Side-chain variants of a minibinder against ParE

The binder covers a surface of plasmid stabilization system protein ParE, from Methylophilaceae, formed mainly by the N-terminal strand and the two helices that follow it. This surface offers an exposed strand edge, a hydrophobic patch across the helices and several flanking acidic side chains.

Target sequence: MTSIVYSSAALEDSERLVDFLLEQSSEWAVATFDIIDHGISLLALHPNIGHPISGTELKELVISRGRSGYIALYEFDPLTDQVLILAIRHQRELE

Starting sequence of the 87-residue minibinder: DHPKIKIDINEFPEFKPQYDILIVTILKEYQEGDYTILLILISAIEKKPSGEERTYSSLFLIEAPKEEIEDTRKKAIDKFYERYIAQ

Folding the sequences together gives this model.
């Protein structure tokens, strides 16, 4: 399986995202993070499923829960067979 | 800067054929009344004969009563097993 590693920036994004989700409820936050991690874990089997960002080596994986969406920004290095997670964002930030 | 807890992999023999090291990193702790909520990074590491390490990581948010914090770590490790091994 392809290796999955989180950057420091992605870990910081995760902390901010938890702060946001806990405003809803702890149960919502726990369930949502499980969905996000499950989505990211698919990259271990299918590292190229993200949408390429034109003009870059980066990809975006869209992870949905109901009306909420999350985006994992990542790069895949086929030489090392590694995915590096660079950012995790709530999709509403895109509008 | 985050507390890292290296897990005795002998306590989790289902990991031994594939991984050499399990690390639990507590990224952030939250208090919600009588509950502790932990943002936990689980890292499973395979050491290649060359000395290269390959890492498989998962992030979990785990909620537990304050008196059950050791169970929190086991819950995170069990979820990682289901995600990457039990498939």
């Amino acid at each position: 399986m392809t290796s999955i590693v989180y950057s420091s920036a992605a870990l910081e994004d995760s902390e901010r995202l938890v702060d946001f989700l806990l405003e809803q409820s702890s149960e919502w936050a726990v369930a949502t993070f499980d969905i996000i991690d499950h989505g990211i874990s698919l990259l271990a089997l299918h590292p190229n499923i993200g949408h390429p960002i034109s003009g870059t080596e980066l990809k975006e994986l869209v992870i949905s829960r109901g009306r909420s969406g999350y985006i994992a920004l990542y790069e895949f290095d086929p030489l090392t067979d590694q995915v590096l997670i660079l950012a995790i964002r709530h999709q509403r930030e895109l509008e | 800067d985050h507390p890292k807890i290296k897990i005795d992999i002998n306590e989790f023999p289902e990991f031994k054929p594939q991984y050499d090291i399990l690390i639990v990193t507590i990224l952030k702790e939250y208090q919600e009344g009588d509950y502790t909520i932990l943002l936990i990074l689980i890292s499973a590491i395979e050491k290649k004969p060359s000395g290269e390490e390959r890492t498989y990581s998962s992030l979990f948010l785990i909620e537990a009563p304050k008196e059950e914090i050791e169970d929190t770590r086991k819950k995170a490790i069990d979820k990682f097993y289901e995600r990457y091994i039990a498939q």

In the starting design, the binder's fourth strand pairs with the target at Ile4, its sheet covers target Leu11, Val18 and Phe33, and its helix presents basic residues to target Asp34 and Asp37. All structures and binding outcomes described here come from computation, not from measurement. Each mutant is made from the best design so far, the incumbent, and compared with it. Mutations are always in the binder and carry forward only when a mutant becomes the incumbent.

1. The first mutant changes Arg54 to Asn and Thr55 to His in the fourth strand. Arg54 forms a salt bridge with target Asp81 and hydrogen bonds to the target backbone, while Thr55 pairs with the target strand and rests on its Val5. The mutant is inferior by the score. His55 keeps the backbone pairing without the packing, and Asn54 only grazes target Ser3. Either loss could be responsible.

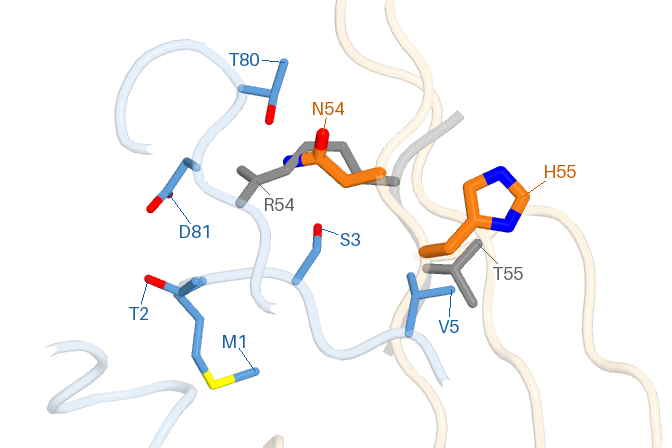
Arg54 to Asn and Thr55 to His near target Ser3, Val5 and Asp81, with old side chains gray, new ones orange and target residues blue. Dashes in these pictures mark polar contacts in a single prediction; only those that persist from model to model count as bonds in the text.

2. Ser58, a fourth-strand residue hydrogen bonded to target Asp37, is changed to Tyr. By the score, the mutant is level with the incumbent. The ring makes only marginal contact with target Asp37 and Ser41, so its added bulk appears to contribute little.

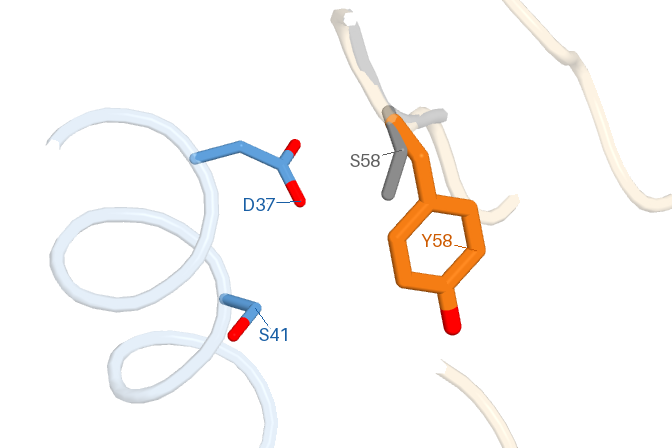
Ser58 to Tyr beside target Asp37 and Ser41.

3. Phe60 to Ser and Glu63 to Lys alter fourth-strand residues that, respectively, lie against target Asp37 and hydrogen bond to target Ser26. This mutant is superior by the score and becomes the incumbent. Lys63 keeps the hydrogen bond and adds a salt bridge to target Glu27, while Ser60 scarcely reaches the target. Better charge pairing and removal of a ring beside a carboxylate are both plausible causes, and they cannot be separated.

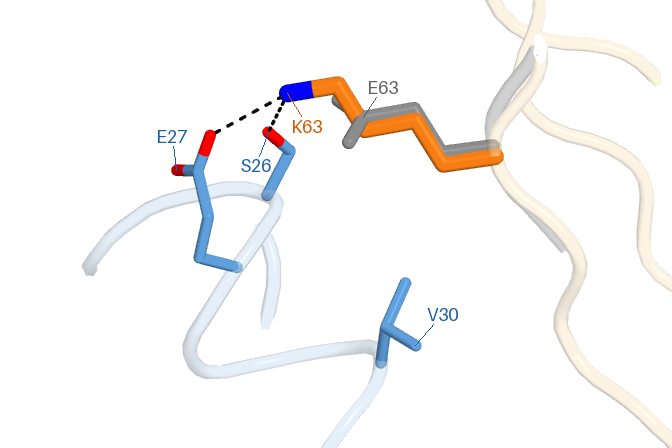
Glu63 to Lys with target Ser26, Glu27 and Val30.

4. Arg54 to Gln replaces the side chain that bridges to target Asp81 and bonds to the backbone of target Thr80 and Asp81. The score is essentially unchanged. Gln54 gives up the salt bridge but retains those backbone bonds and engages target Ser3, suggesting that reach and hydrogen bonding matter more here than charge.

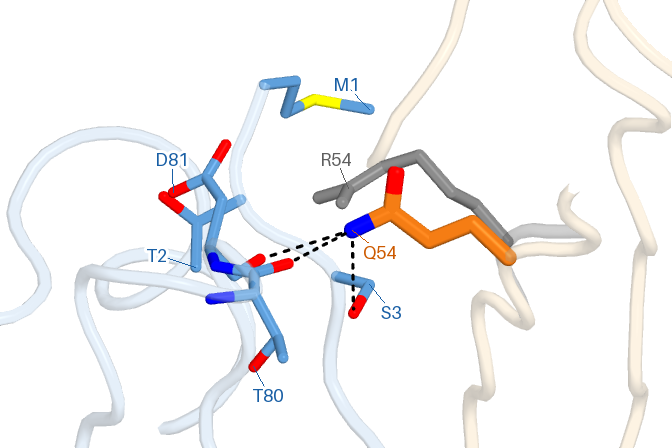
Arg54 to Gln near target Ser3, Thr80 and Asp81.

5. In the second strand, Glu32 is changed to His. The glutamate hydrogen bonds to target Ser26 but sits near the like charge of target Glu27. The result is inferior by the score. His32 hardly contacts the serine, so the lost bond may be worth more than any relief from repulsion.

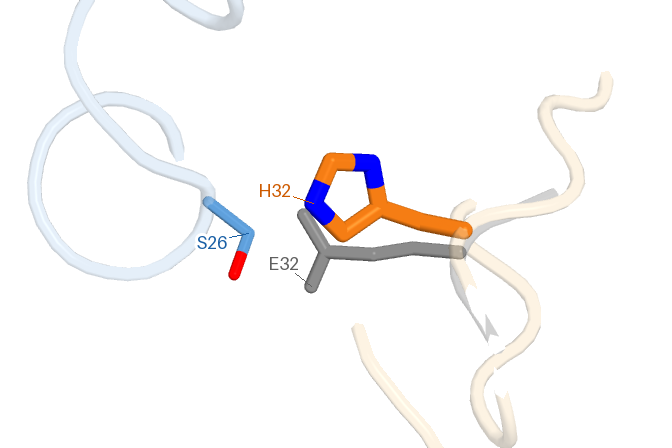
Glu32 to His beside target Ser26.

6. Ser57 to Tyr affects the strand pairing, where the serine bonds to the backbone of target Ile4 through both its main chain and its hydroxyl, and touches target Tyr6. By the score, this mutant is inferior. Tyr57 keeps the main-chain bond and lies against target Val5 and Tyr6, but the hydroxyl bond disappears, as does the bond from binder Leu59 to target Asp37. A small polar residue probably fits this junction better.

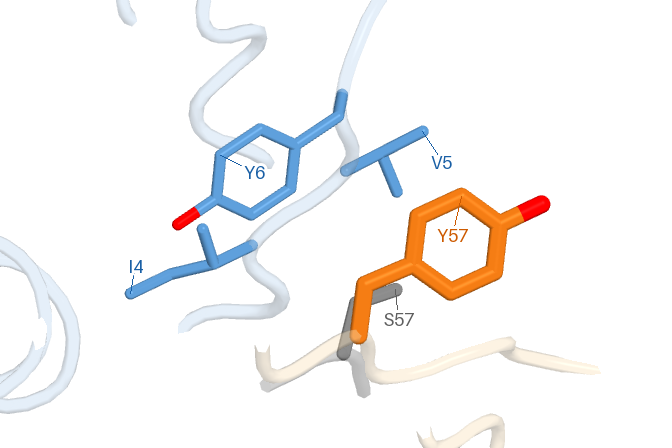
Ser57 to Tyr with target Ile4, Val5 and Tyr6.

7. On the binder's helix, Arg83 is changed to Lys. Arginine forms salt bridges with target Asp34 and Asp37, bonds to the backbone of the former, and lies along target Asp37, His38 and Ser41. The mutant proves inferior by the score. Lys83 preserves only the salt bridges, which implies that charge alone cannot replace the broader contact of arginine.

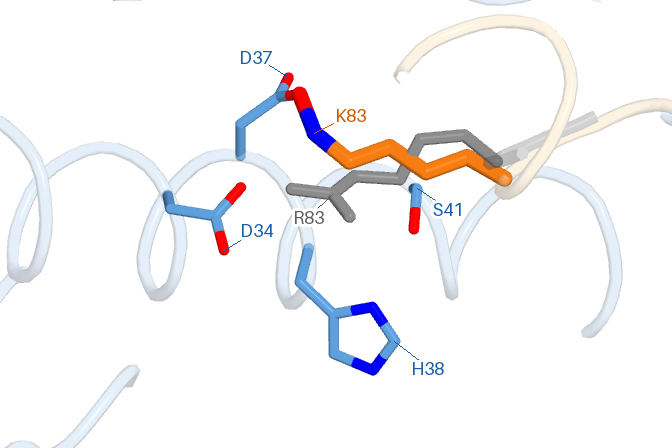
Arg83 to Lys facing target Asp34, Asp37, His38 and Ser41.

8. Leu59 to Tyr enlarges a fourth-strand residue that contacts target Tyr6, Leu11 and Phe33. Mutant and incumbent are comparable by the score. Tyr59 keeps these contacts, reaches target Ile88 and hydrogen bonds to target Ser14, while binder Ser57 loses its side-chain bond to the target strand. The gains and losses may offset each other.

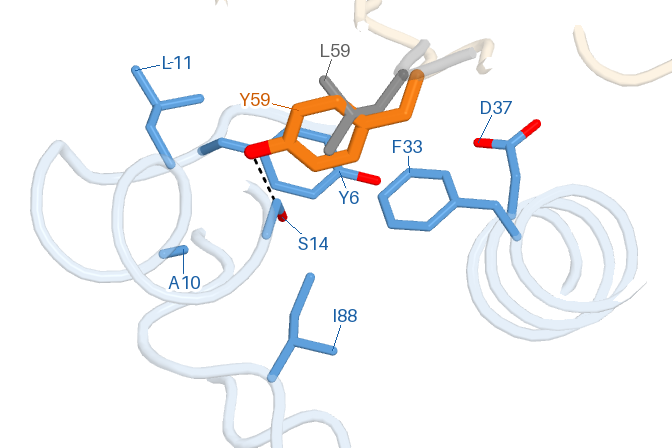
Leu59 to Tyr among target Tyr6, Leu11, Ser14, Phe33 and Ile88.

9. Ser58, which in the incumbent only brushes target Asp37, is changed to Gly. The mutant is superior by the score and takes over as incumbent. Gly58 itself makes little contact, but binder Tyr84 gains hydrogen bonds to target Asp37, and binder Arg54 gains one to target Ser3. Removing the side chain may let neighbors settle, although the same Tyr84 bonds appear in mutant 8 without benefit, so the contacts do not fully explain the result.

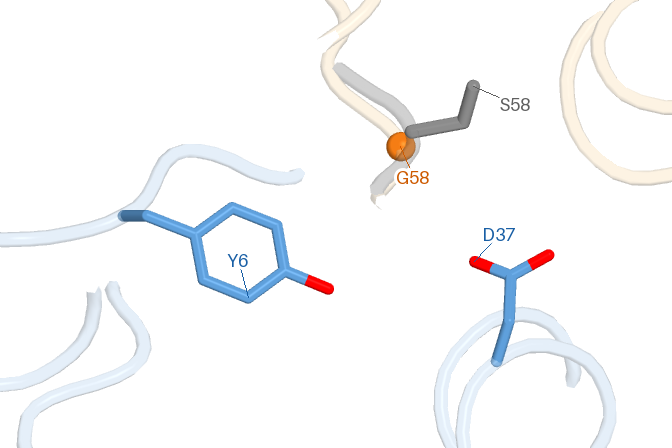
Ser58 to Gly near target Tyr6 and Asp37.

10. Thr55 to Ile places a more hydrophobic branched residue where threonine rests on target Val5. The score shows no clear difference. Ile55 only skims target Ser3, Ile4 and Val5, so the larger side chain apparently finds no surface to bury.

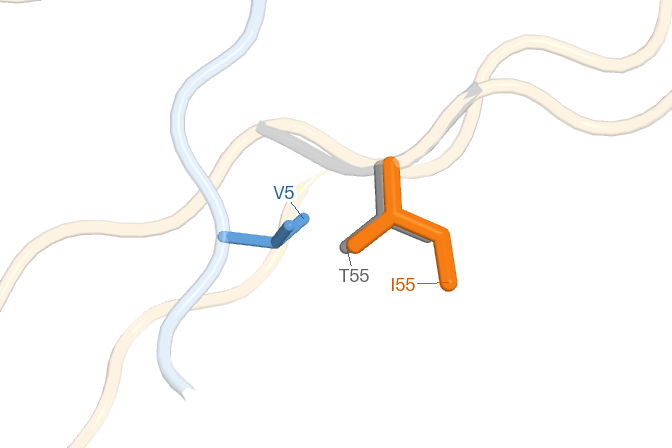
Thr55 to Ile beside target Val5.

11. Asp1 to Asn is combined with Leu39 to Asn. Asp1 has no persistent target contact, whereas Leu39, in the third strand, meets target Ser14, Glu15, Val18 and Phe33. The pair leaves the score about where it was. Asn39 retains contact with target Val18 and hydrogen bonds to target Ser14, which may compensate for the reduced packing.

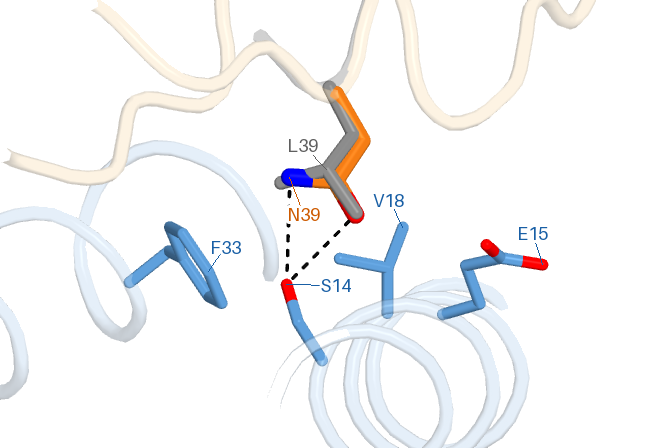
Leu39 to Asn with target Ser14, Glu15, Val18 and Phe33.

12. This mutant carries Lys28 to Ala and Leu61 to Val. Lys28, in the second strand, touches target Glu15 and forms a salt bridge with target Asp19; Leu61, in the fourth, sits against target Val18, Ala29, Val30 and Phe33. It is on a par with the incumbent by the score. Val61 keeps the same partners, Ala28 loses contact, and binder Ile37 gains packing against target Leu22 and Ser26. The salt bridge seems dispensable in this setting.

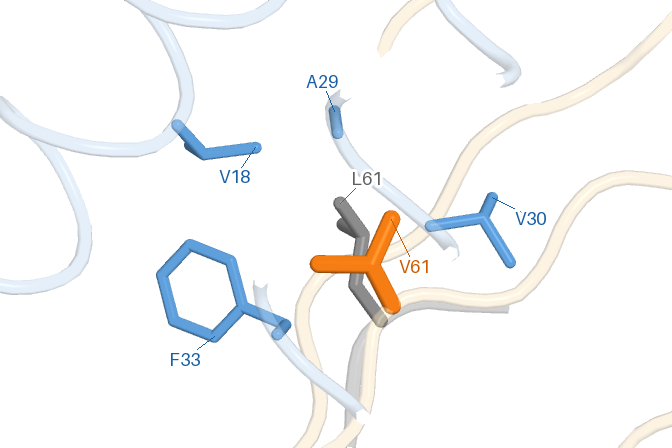
Leu61 to Val among target Val18, Ala29, Val30 and Phe33.

13. Leu39 to Asp introduces a charge where leucine meets target Ser14, Glu15, Val18 and Phe33. By the score, little changes. Like asparagine, Asp39 bonds to target Ser14 and touches target Val18, supporting the view that a short polar residue can trade packing for a hydrogen bond here.

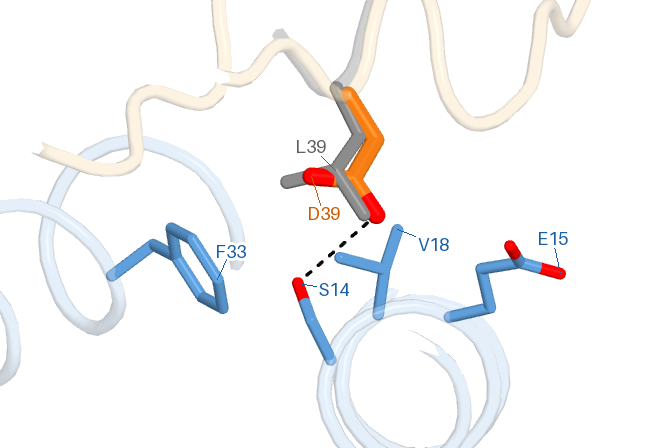
Leu39 to Asp near target Ser14, Glu15, Val18 and Phe33.

14. Arg83 to Tyr replaces the helix residue that bridges target Asp34 and Asp37 and contacts target His38 and Ser41. The mutant roughly matches the incumbent by the score. Tyr83 hydrogen bonds to target Asp34 and lies across both aspartates and the histidine. Set beside the lysine result, this suggests that broad packing with a hydrogen bond can substitute for charge.

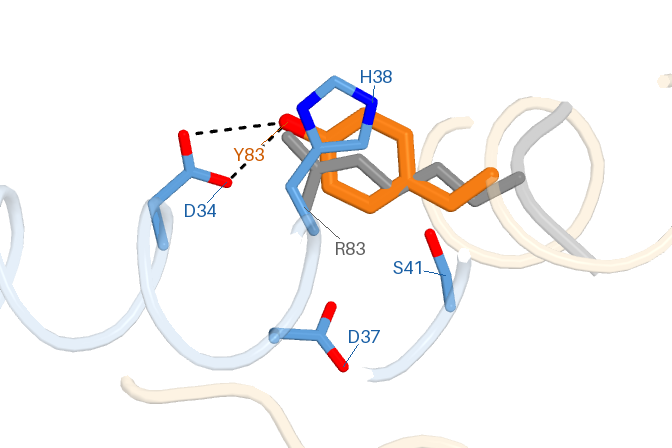
Arg83 to Tyr facing target Asp34, Asp37, His38 and Ser41.

15. Leu27, which reaches from the second strand to target Leu11, is changed to Asn. The outcome is neutral by the score. Asn27 makes only glancing contact, but binder Leu59 now covers target Leu11 and may make up the loss.

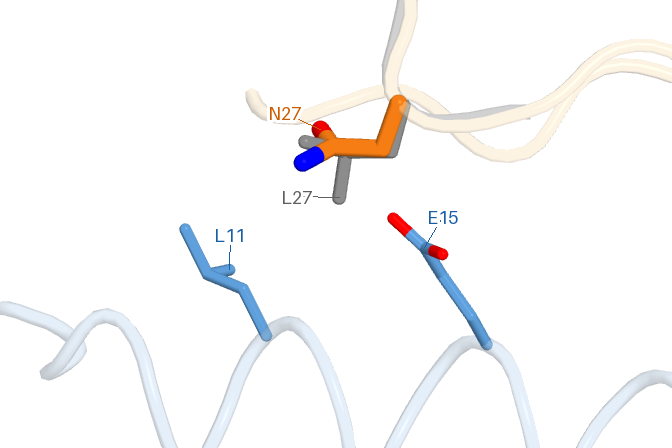
Leu27 to Asn near target Leu11 and Glu15.

16. Leu39 to Lys is paired with Arg54 to Gly. Leu39 contacts target Ser14, Glu15, Val18 and Phe33, and Arg54 bonds to target Ser3 and the backbone of target Thr80 and Asp81. The combination is inferior by the score. Lys39 bonds to target Ser14 and still touches Val18, whereas Gly54 loses the arginine's hydrogen bonds. That loss is a plausible cause, as in mutant 1, but the lysine may also contribute.

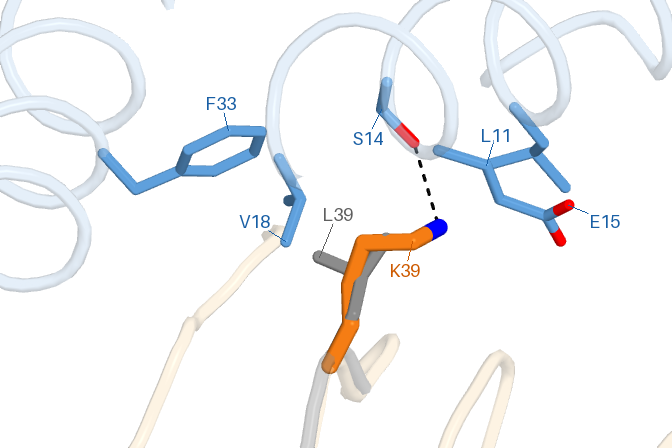
Leu39 to Lys with target Leu11, Ser14, Glu15, Val18 and Phe33.

17. Lys79 to Tyr and Tyr84 to Phe both lie on the helix. Lys79 forms a salt bridge with target Asp34, and Tyr84 hydrogen bonds to target Asp37 while touching target Ile4 and Ser41. By the score, the mutant is inferior. Tyr79 bonds to target Asp37 instead, and Phe84 retains only a faint contact, with target Met1. The missing salt bridge, the missing hydroxyl or both may be responsible.

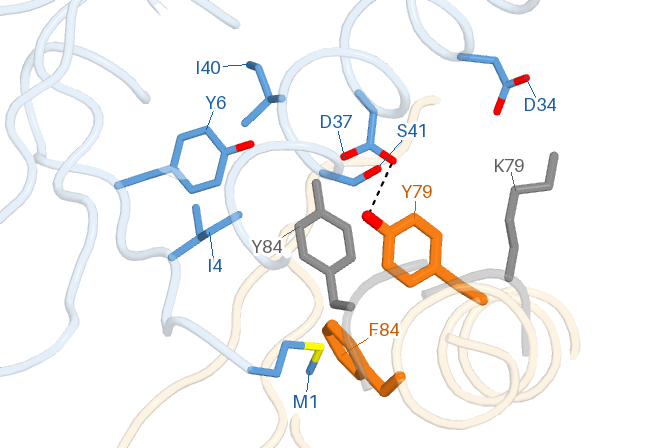
Lys79 to Tyr and Tyr84 to Phe near target Met1, Ile4, Asp34, Asp37 and Ser41.

18. Leu39 to Lys is combined with Arg83 to Met, altering the contact around target Val18 and Phe33 and the salt bridges to target Asp34 and Asp37. This pair is inferior by the score. Lys39 still touches target Val18 and Phe33. Met83 rests on target His38 and Ser41 without polar bonds, and binder Tyr84 loses its bond to the side chain of target Asp37. Poorer pairing of the aspartates is a likely cause, though neither mutation is tested alone.

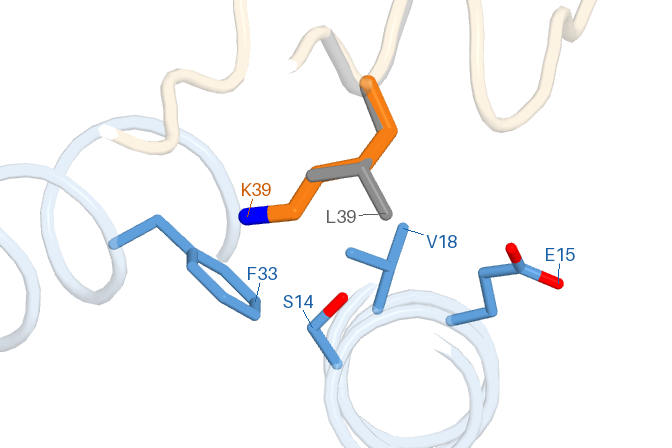
Leu39 to Lys beside target Ser14, Glu15, Val18 and Phe33.

The best design overall is mutant 9, which carries Ser58 to Gly, Phe60 to Ser and Glu63 to Lys. It is far superior to the starting design by the score, and its interface is predicted with confidence.

Final sequence: DHPKIKIDINEFPEFKPQYDILIVTILKEYQEGDYTILLILISAIEKKPSGEERTYSGLSLIKAPKEEIEDTRKKAIDKFYERYIAQ

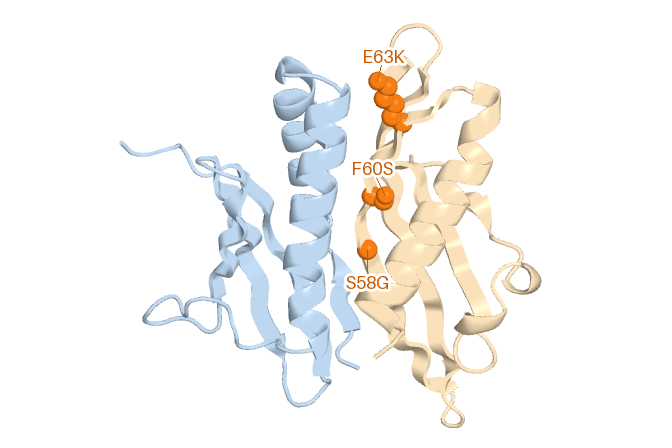
The final complex, with the target pale blue, the binder pale orange and the side chains that differ from the start as orange spheres.

Against ParE, the predictions favor a binder that pairs with the target strand at Ile4, covers the hydrophobic patch and supplies partners for the surrounding acids. Along the binder's pairing strand, they favor a long hydrogen-bonding residue at 54 (Arg or Gln), serine at 57 and glycine at 58, together with Ser60 and Lys63, which are supported only as a pair. Binder Glu32 is preferred to histidine opposite target Ser26. On the binder's helix, position 83 appears to need both packing and polar bonding, as Arg or Tyr provides, and Lys79 and Tyr84 are best retained together opposite target Asp34 and Asp37.

Binder positions 27, 39, 59 and 61 cover the hydrophobic patch but tolerate several substitutions, none with a predicted gain. The predictions disfavor a bulky ring at 57 and lysine at 83. Short residues at 54, histidine at 55, lysine at 39 and methionine at 83 also warrant caution, although each appears only in double mutants.